# Mutational analysis of a minibinder against a DUF3293 protein

The target was a DUF3293 domain-containing protein from Alphaproteobacteria.

Target sequence: MPVSEVPAELIEAYKRTQYLVHTKDGILALRVGQPSNELADLIHAAQAVSGTFITAENPFSEALAADENKARQAHLREDLVGLGAVVIDGAGQGNDPSWPAEASYAAIGISLEQACELGRKYQQNAIIWFDASGTPELIVLR

Starting minibinder: SDEELKEAFEKFKKAFKELIEEGKHEEANELVDSMEKQLKNSGSDKELVKELLIELYEMRAPL

Backbone model:
């Protein structure tokens, strides 16, 4: 079996993180492995079957200057729109709320293959993927 | 000792937050790398080390 380059403790950190989707009706908080009826409803409302929660910020968890992260996020948003996704602003929020959230997108109407390709393009350790059931799944990319 | 490692980790968290607030990203990344190495090479309790590593990674970037 191939050995993942991502430390097991980093994967556990991702599983403990809240992935916030800033919907028109309020903030939807997602967690890996926790089904969400609200997320399933969003997917169905968009007439889609899947989507991703993804960021371009801080490649391989290395902090970057705010200007560089902003440019990366703009390019990712363009890529997602170009694929036909419904793009919703979001943020990843670790356990301590005093730390800055990591700007992200929920992109409805994105296949697993598309999500993985984008995650690799932007040097991310992982992406979150979900099907119509609304259950977020952690997909480790390296 | 376990208590010395916990104290070092609390000092690390404060220093990391200050560096990020000051825009000193390269220094912040180096501090994280140093703390990560210290945790992995410590003689402390394995469960303590595991939990501190998880907390370090939660602080750094959620994805």
């Amino acid at each position: 079996m191939p050995v993942s380059e991502v430390p097991a403790e980093l994967i556990e950190a991702y599983k403990r993180t809240q992935y916030l989707v800033h919907t028109k009706d309020g903030i939807l908080a997602l967690r890996v492995g926790q089904p969400s009826n609200e997320l399933a409803d969003l997917i169905h409302a968009a007439q889609a079957v899947s989507g991703t929660f993804i960021t371009a910020e801080n490649p391989f968890s290395e902090a970057l200057a705010a200007d560089e992260n902003k440019a990366r996020q703009a390019h990712l948003r363009e890529d997602l729109v170009g694929l036909g996704a419904v793009v919703i602003d979001g943020a990843g929020q670790g356990n301590d709320p005093s730390w800055p959230a990591e700007a992200s997108y929920a992109a409805i109407g994105i296949s697993l293959e598309q999500a993985c390709e984008l995650g690799r393009k932007y040097q991310q350790n992982a992406i979150i993927w979900f099907d119509a059931s609304g259950t977020p799944e952690l997909i480790v990319l390296r | 000792s376990d208590e010395e490692l916990k104290e070092a980790f609390e000092k690390f968290k404060k220093a990391f937050k200050e560096l990020i607030e000051e825009g000193k990203h390269e220094e912040a990344n180096e501090l994280v790398d140093s703390m990560e190495k210290q945790l992995k090479n410590s003689g402390s309790d394995k469960e303590l080390v595991k939990e501190l590593l998880i907390e370090l990674y939660e602080m750094r970037a959620p994805l």

All structures and binding outcomes described here were predicted by computation, not measured.

## Helical contacts and the C-terminal loop

The first mutant of the starting design was F16V/N29H/Y57R. Binder F16 (helix 1) had rested on target W99, N29 (helix 2) had hydrogen-bonded to target E62 and the A63 backbone, and Y57 (helix 3) had covered target P7, E9 and L10. The mutations were predicted to destabilize the complex severely. No reliable binding mode emerged, perhaps because two aromatic contacts were removed together.

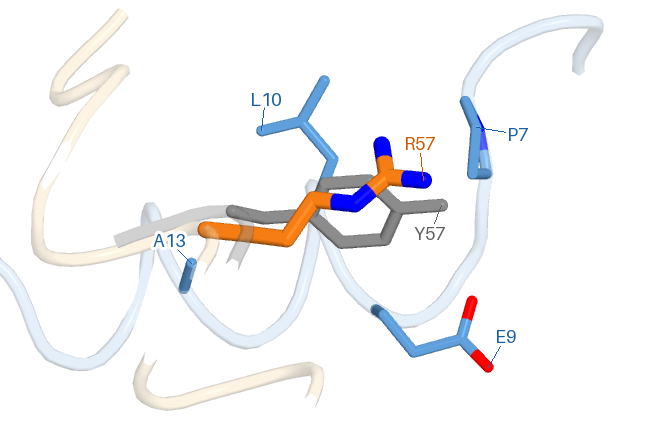
Y57R near target P7, E9, L10 and A13, with the old side chain gray, the new one orange and target residues blue. Throughout, dashed lines are the polar contacts of just the one model drawn; the text goes by what most predictions agree on, which may be fewer bonds.

K17N/H25F/P62R altered binder K17, which lay against target W99; H25, against target A63, L64 and A65; and loop residue P62, which touched target G92 and E102 and bonded through its backbone to target Y19. The modelled interface deteriorated sharply. The binder could not be placed with confidence, although arginine plausibly suited the site less than compact, rigid proline.

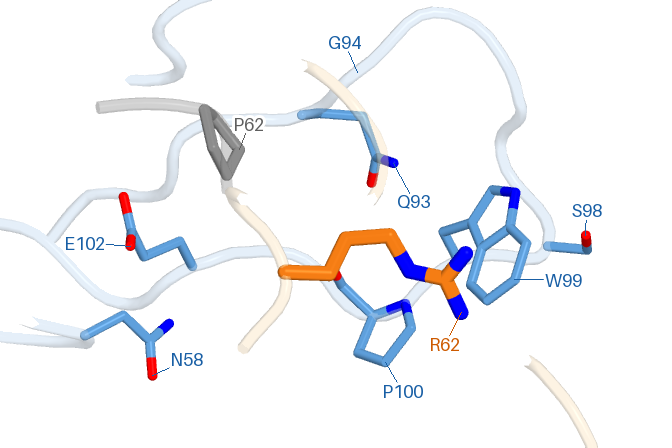
P62R, overlaid on the earlier pose, near target G94, W99, P100 and E102.

Y57F/E58D/A61V changed the tyrosine over target P7, E9 and L10, along with binder E58 and A61, which touched target A13 and S61, respectively. Affinity was expected to fall greatly. With no dependable pose, the effects of the missing hydroxyl, shorter acid and bulkier loop residue could not be separated.

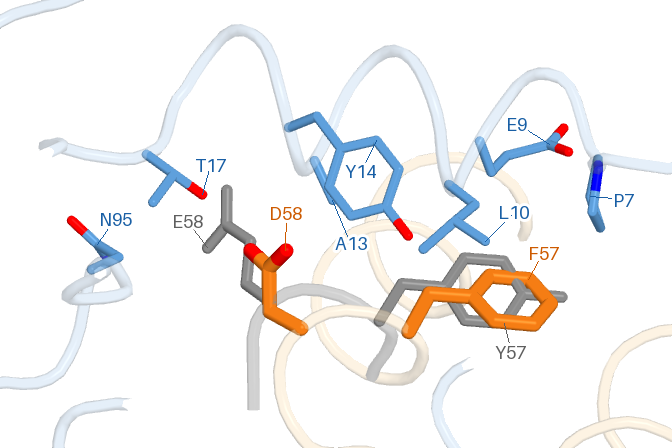
Y57F and E58D, overlaid on the earlier pose, near target P7, E9, L10 and A13.

Y57L/R60K/P62I replaced the same tyrosine, the loop proline and binder R60, which ended helix 3, bonding to the target S61 backbone and forming a salt bridge with target E62. Strong destabilization was predicted. The binding geometry was uncertain, but losing both rings may have cost packing and loop rigidity.

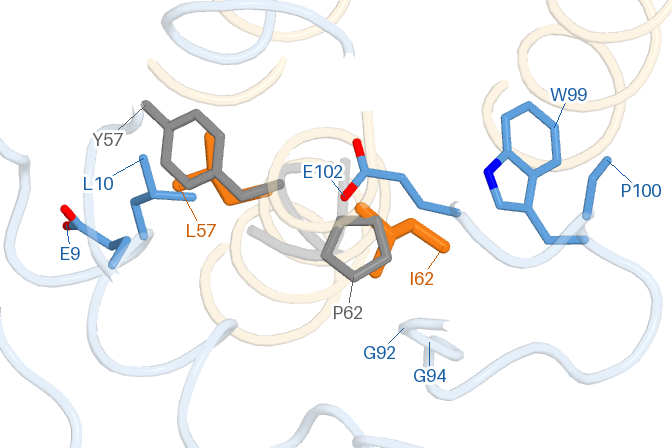
P62I and Y57L with target E9, L10, G92, W99 and E102.

K17N/H25N/E51D shortened the binder side chains that met target W99, the A63–A65 loop and, through a salt bridge, R16. The modelled interface deteriorated. Binder N17 hydrogen-bonded to target S98, but N25 and D51 kept no persistent contacts, suggesting insufficient reach.

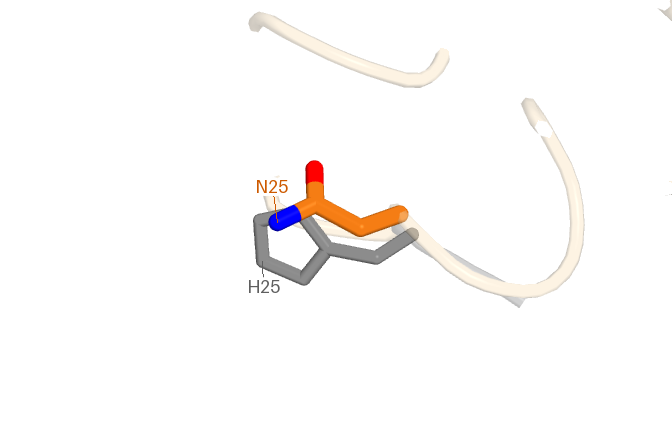
H25N, with the old binder overlaid on the new pose and no target residue close enough to be drawn.

H25L/Y57M/L63M combined changes facing target A63–A65 and P7, E9 and L10 with one at the binder's terminal L63, which sat in a pocket of target Y19, F53, T55, A126 and I128. This was expected to reduce affinity. All three replacements kept their partners, and M63 also reached target I127, but binder R60 lost its bond to target S61 and binder N29 its packing on target A63. The flexible methionines may have positioned the binder less firmly.

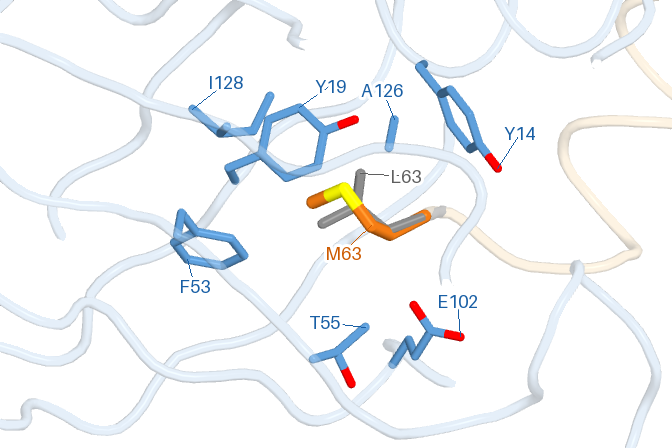
L63M among target Y14, Y19, F53, T55, E102, A126 and I128.

## Aromatic side chains and the terminal pocket

F16Y added a hydroxyl to the binder ring resting on target W99. Predicted stability was essentially unchanged, and the starting design remained the current lead. Y16 retained the contact, consistent with the ring supplying the packing.

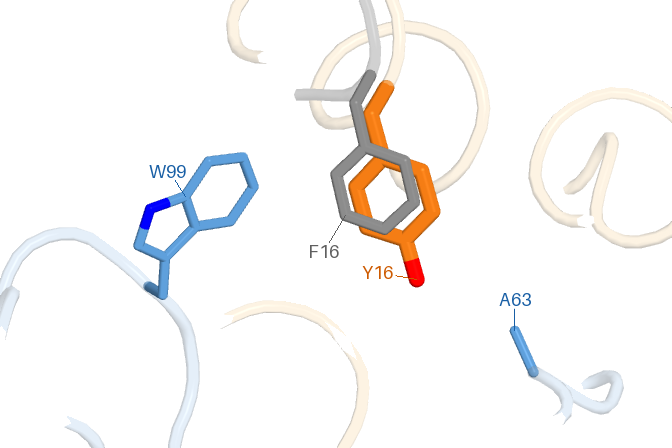
F16Y beside target A63 and W99.

L53V/Y57K/E58A altered helix 3 where L53 met target E9, Y57 covered target P7, E9 and L10, and E58 met target A13. A large loss of affinity was predicted. No credible pose was found, possibly because too little packing surface remained opposite the target helix.

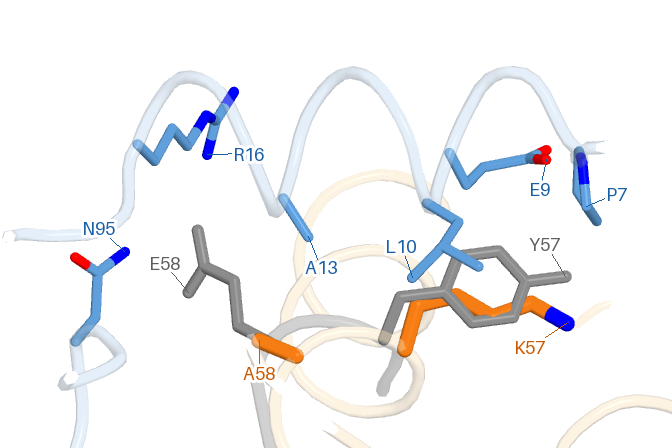
Y57K and E58A near target P7, E9, L10, A13 and R16.

Y57W alone enlarged the ring over target P7, E9 and L10. It was predicted to destabilize the complex. Tryptophan kept those partners and added target S61, so the contacts did not explain the loss.

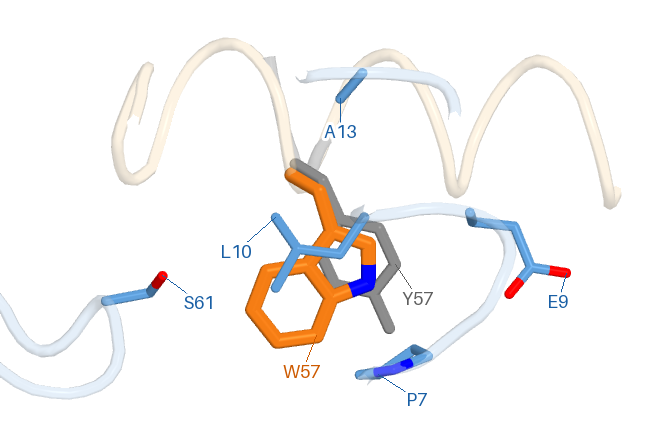
Y57W with target P7, E9, L10, A13 and S61.

K17M/Y57M/L63F changed that tyrosine, the lysine on target W99 and the leucine in the pocket. The modelled interface deteriorated markedly. Binder M17 added target P100, and F63 gained backbone hydrogen bonds to target Y14, S61 and N125. However, the terminal backbone bond to target E102 disappeared, as did contact with target P7 and the bond from binder R60 to target S61. The larger ring may have displaced the tail.

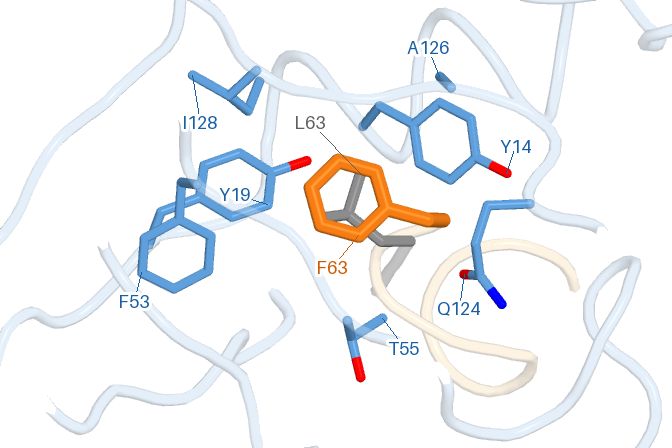
L63F among target Y14, Y19, F53, T55, A126 and I128.

## Helix 3 and its neighbouring target loops

R60I removed the binder arginine that bonded to target S61 and paired with target E62. The mutation was predicted to stabilize the complex, and this mutant became the current lead. I60 only grazed target S61, but binder I20 now touched target W99, the binder M59 backbone bonded to that tryptophan, and binder L63 exchanged target T55 for Y14. Giving up the polar contacts apparently let other parts of the binder settle more favorably.

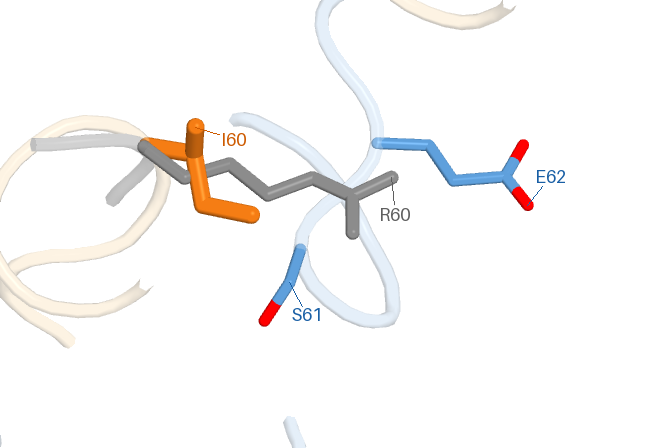
R60I beside target S61 and E62.

On this background, K17F/E51F/E58F replaced the lysine on target W99 and two glutamates salt-bridged to target R16. Affinity was expected to drop steeply. Binder F17 retained target W99 and F58 spread across target A13, R16, G94, N95 and W99, but F51 found no lasting partner and binder L63 lost its packing on target Y14. The added aromatic surface probably could not compensate for the lost charge pairing.

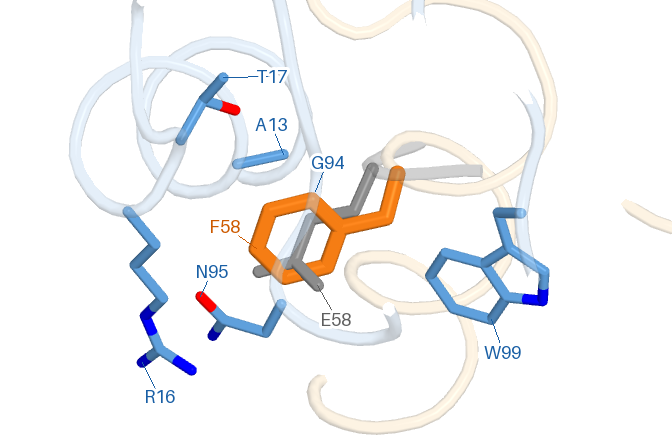
E58F among target A13, R16, T17, G94, N95 and W99.

M59R/I60Y/L63Q changed the binder residues at target W99, at target S61 and in the pocket. The complex was predicted to be greatly destabilized. Its geometry was unresolved, although polar groups would plausibly be costly where methionine and leucine had packed.

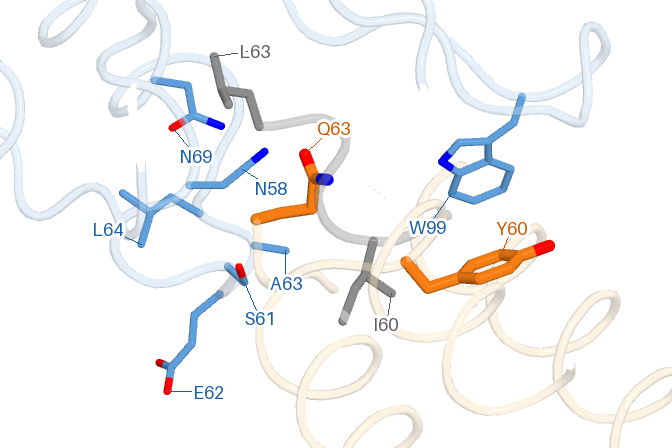
L63Q and I60Y, overlaid on the earlier pose, near target N58, S61, E62 and W99.

N29D/K50R/M59L altered binder N29, against target E62 and A63; K50, which brushed target E9; and M59, on target W99. The modelled interface deteriorated. D29 and L59 preserved the old contacts, but D29 lay near acidic target E62, R50 approached basic target R16, and binder I20 left target W99. Charge repulsion may have contributed, though neither pairing was tested alone.

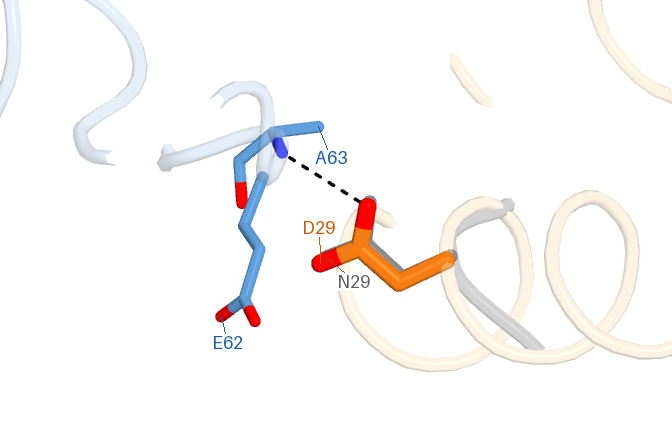
N29D beside target E62 and A63.

E51D/L53F/Y57E changed the helix 3 glutamate paired with target R16, the leucine on target E9 and the tyrosine over target P7, E9 and L10. It was expected to reduce affinity drastically. No trustworthy pose remained; an acid in place of the ring may have both lost packing and repelled target E9.

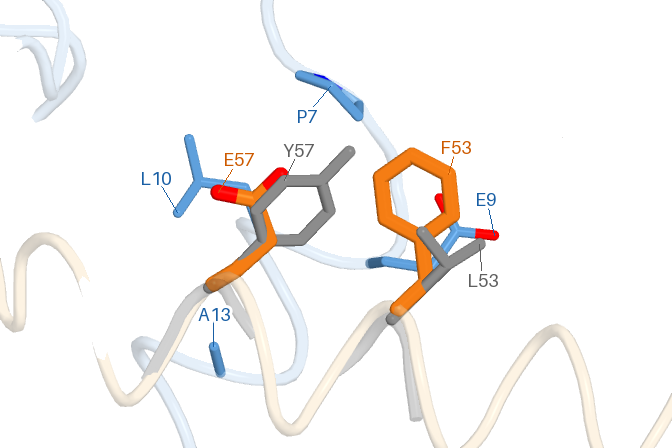
Y57E and L53F near target P7, E9, L10 and A13.

## Surfaces around target W99, A63 and R16

M59I introduced a branched side chain where methionine had touched target W99 and bonded to it through the backbone. Predicted affinity hardly moved, and the current lead was retained. I59 kept the packing without the bond. Binder K13 replaced I20 against target W99, and binder K17 bonded to the target S98 backbone, so gains and losses may have cancelled.

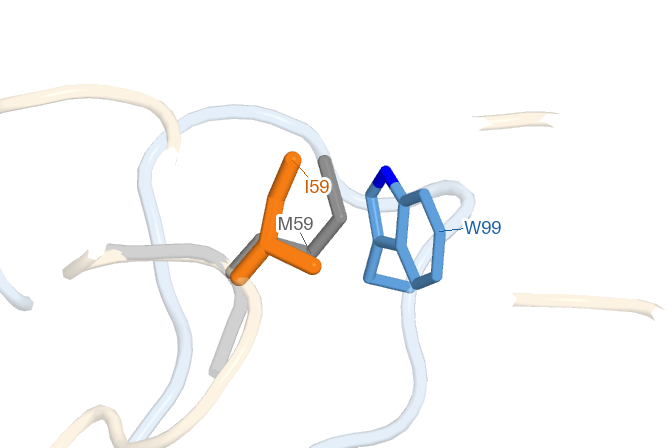
M59I against target W99.

K17R/H25A/M59I combined that mutation with changes to the lysine on target W99 and the histidine on target A63–A65. The modelled interface improved, and all three mutations joined R60I in the current lead. Binder R17 lay on target W99, alongside K13 and I59, and bonded to both the side chain and backbone of target S98. Binder A25 still touched target A63 and L64, while E55 approached the like-charged target D96. Arginine's capacity for several hydrogen bonds offered a plausible explanation, but its contribution was not isolated.

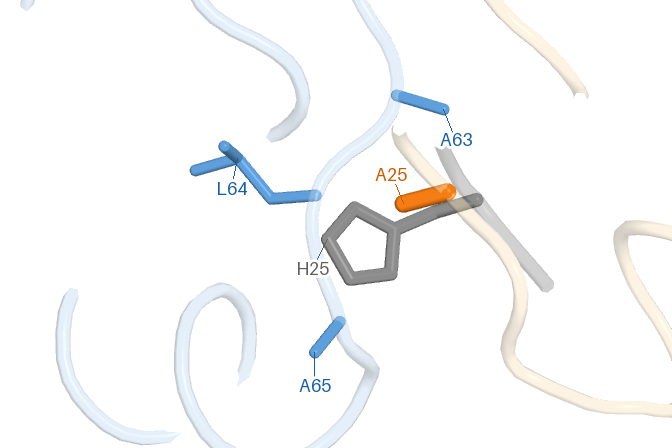
H25A beside target A63, L64 and A65.

F16Y/I20K/K50R changed the ring on target W99 and two binder residues that only skimmed the target, I20 (helix 1) at A63 and K50 (helix 3) at E9. The combination was expected to enhance affinity and became the current lead. Y16 stayed on target W99, K20 packed against target A63, and R50 lay near target R16 despite their like charges. The lysine contact may have helped, since F16Y had earlier been neutral and K50R had appeared in a poorer mutant, but no single mutation could be credited.

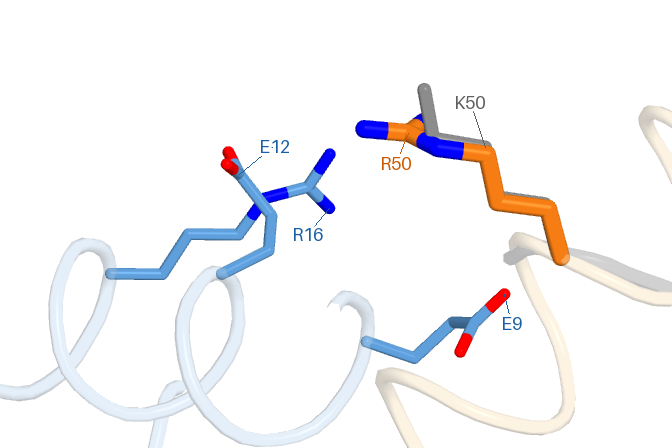
K50R near target E9, E12 and R16.

A25L/R50T/E58L replaced the alanine on target A63 and L64, the arginine near target R16 and the glutamate on target A13. Predicted stability stayed about level, and the mutations were not kept. Binder L25 shifted to target L64 and A65, T50 lightly touched target E9, and L58 retained target A13. These positions seemed tolerant, although opposing effects could have been masked.

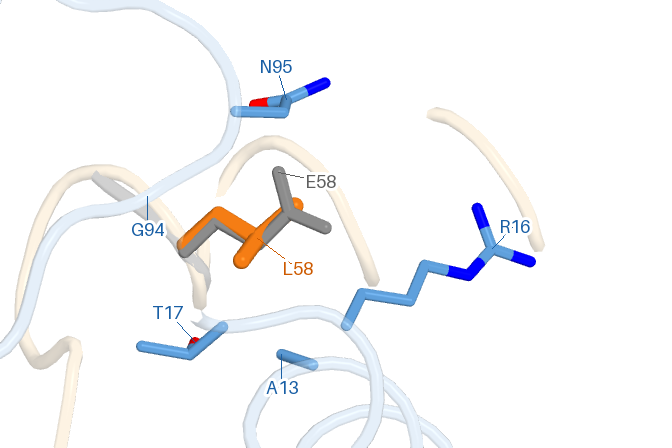
E58L near target A13, R16, T17, G94 and N95.

## The complete interface

The best design carried F16Y/K17R/I20K/H25A/K50R/M59I/R60I. Its interface was confidently modelled and was predicted to be far better than that of the starting design.

Final sequence: SDEELKEAFEKFKKAYRELKEEGKAEEANELVDSMEKQLKNSGSDKELVRELLIELYEIIAPL

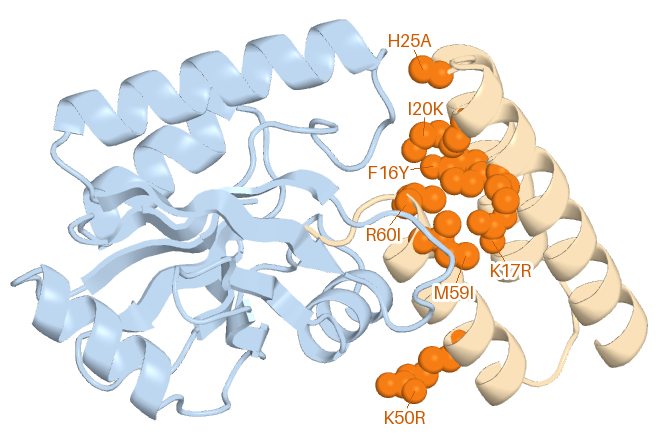
The final complex, with the target pale blue, the binder pale orange and side chains that differ from the start as orange spheres.

The predictions favored a binder ending in P62 and L63, with backbone bonds to target Y14, Y19 and E102 and the leucine enclosed by target Y14, Y19, F53, A126 and I128. Along the target helix, they favored aliphatic binder residues at 53 and 54 and tyrosine at 57. Every mutant that altered binder position 57, 62 or 63 fared worse, although only Y57W was tested alone.

Around target W99, the preferred binder offered phenylalanine or tyrosine at 16, methionine or isoleucine at 59, and an arginine at 17 that also reached target S98. Facing target S61–L64, it carried lysine at 20, alanine at 25, neutral asparagine at 29 and isoleucine at 60, the only improvement traced to a single mutation.

The predictions disfavored combinations that put charge at binder position 57, a polar or aromatic side chain at 63, an acid beside target E62, or phenylalanines in place of the glutamates facing target R16. Additional contacts alone did not reliably improve predicted binding.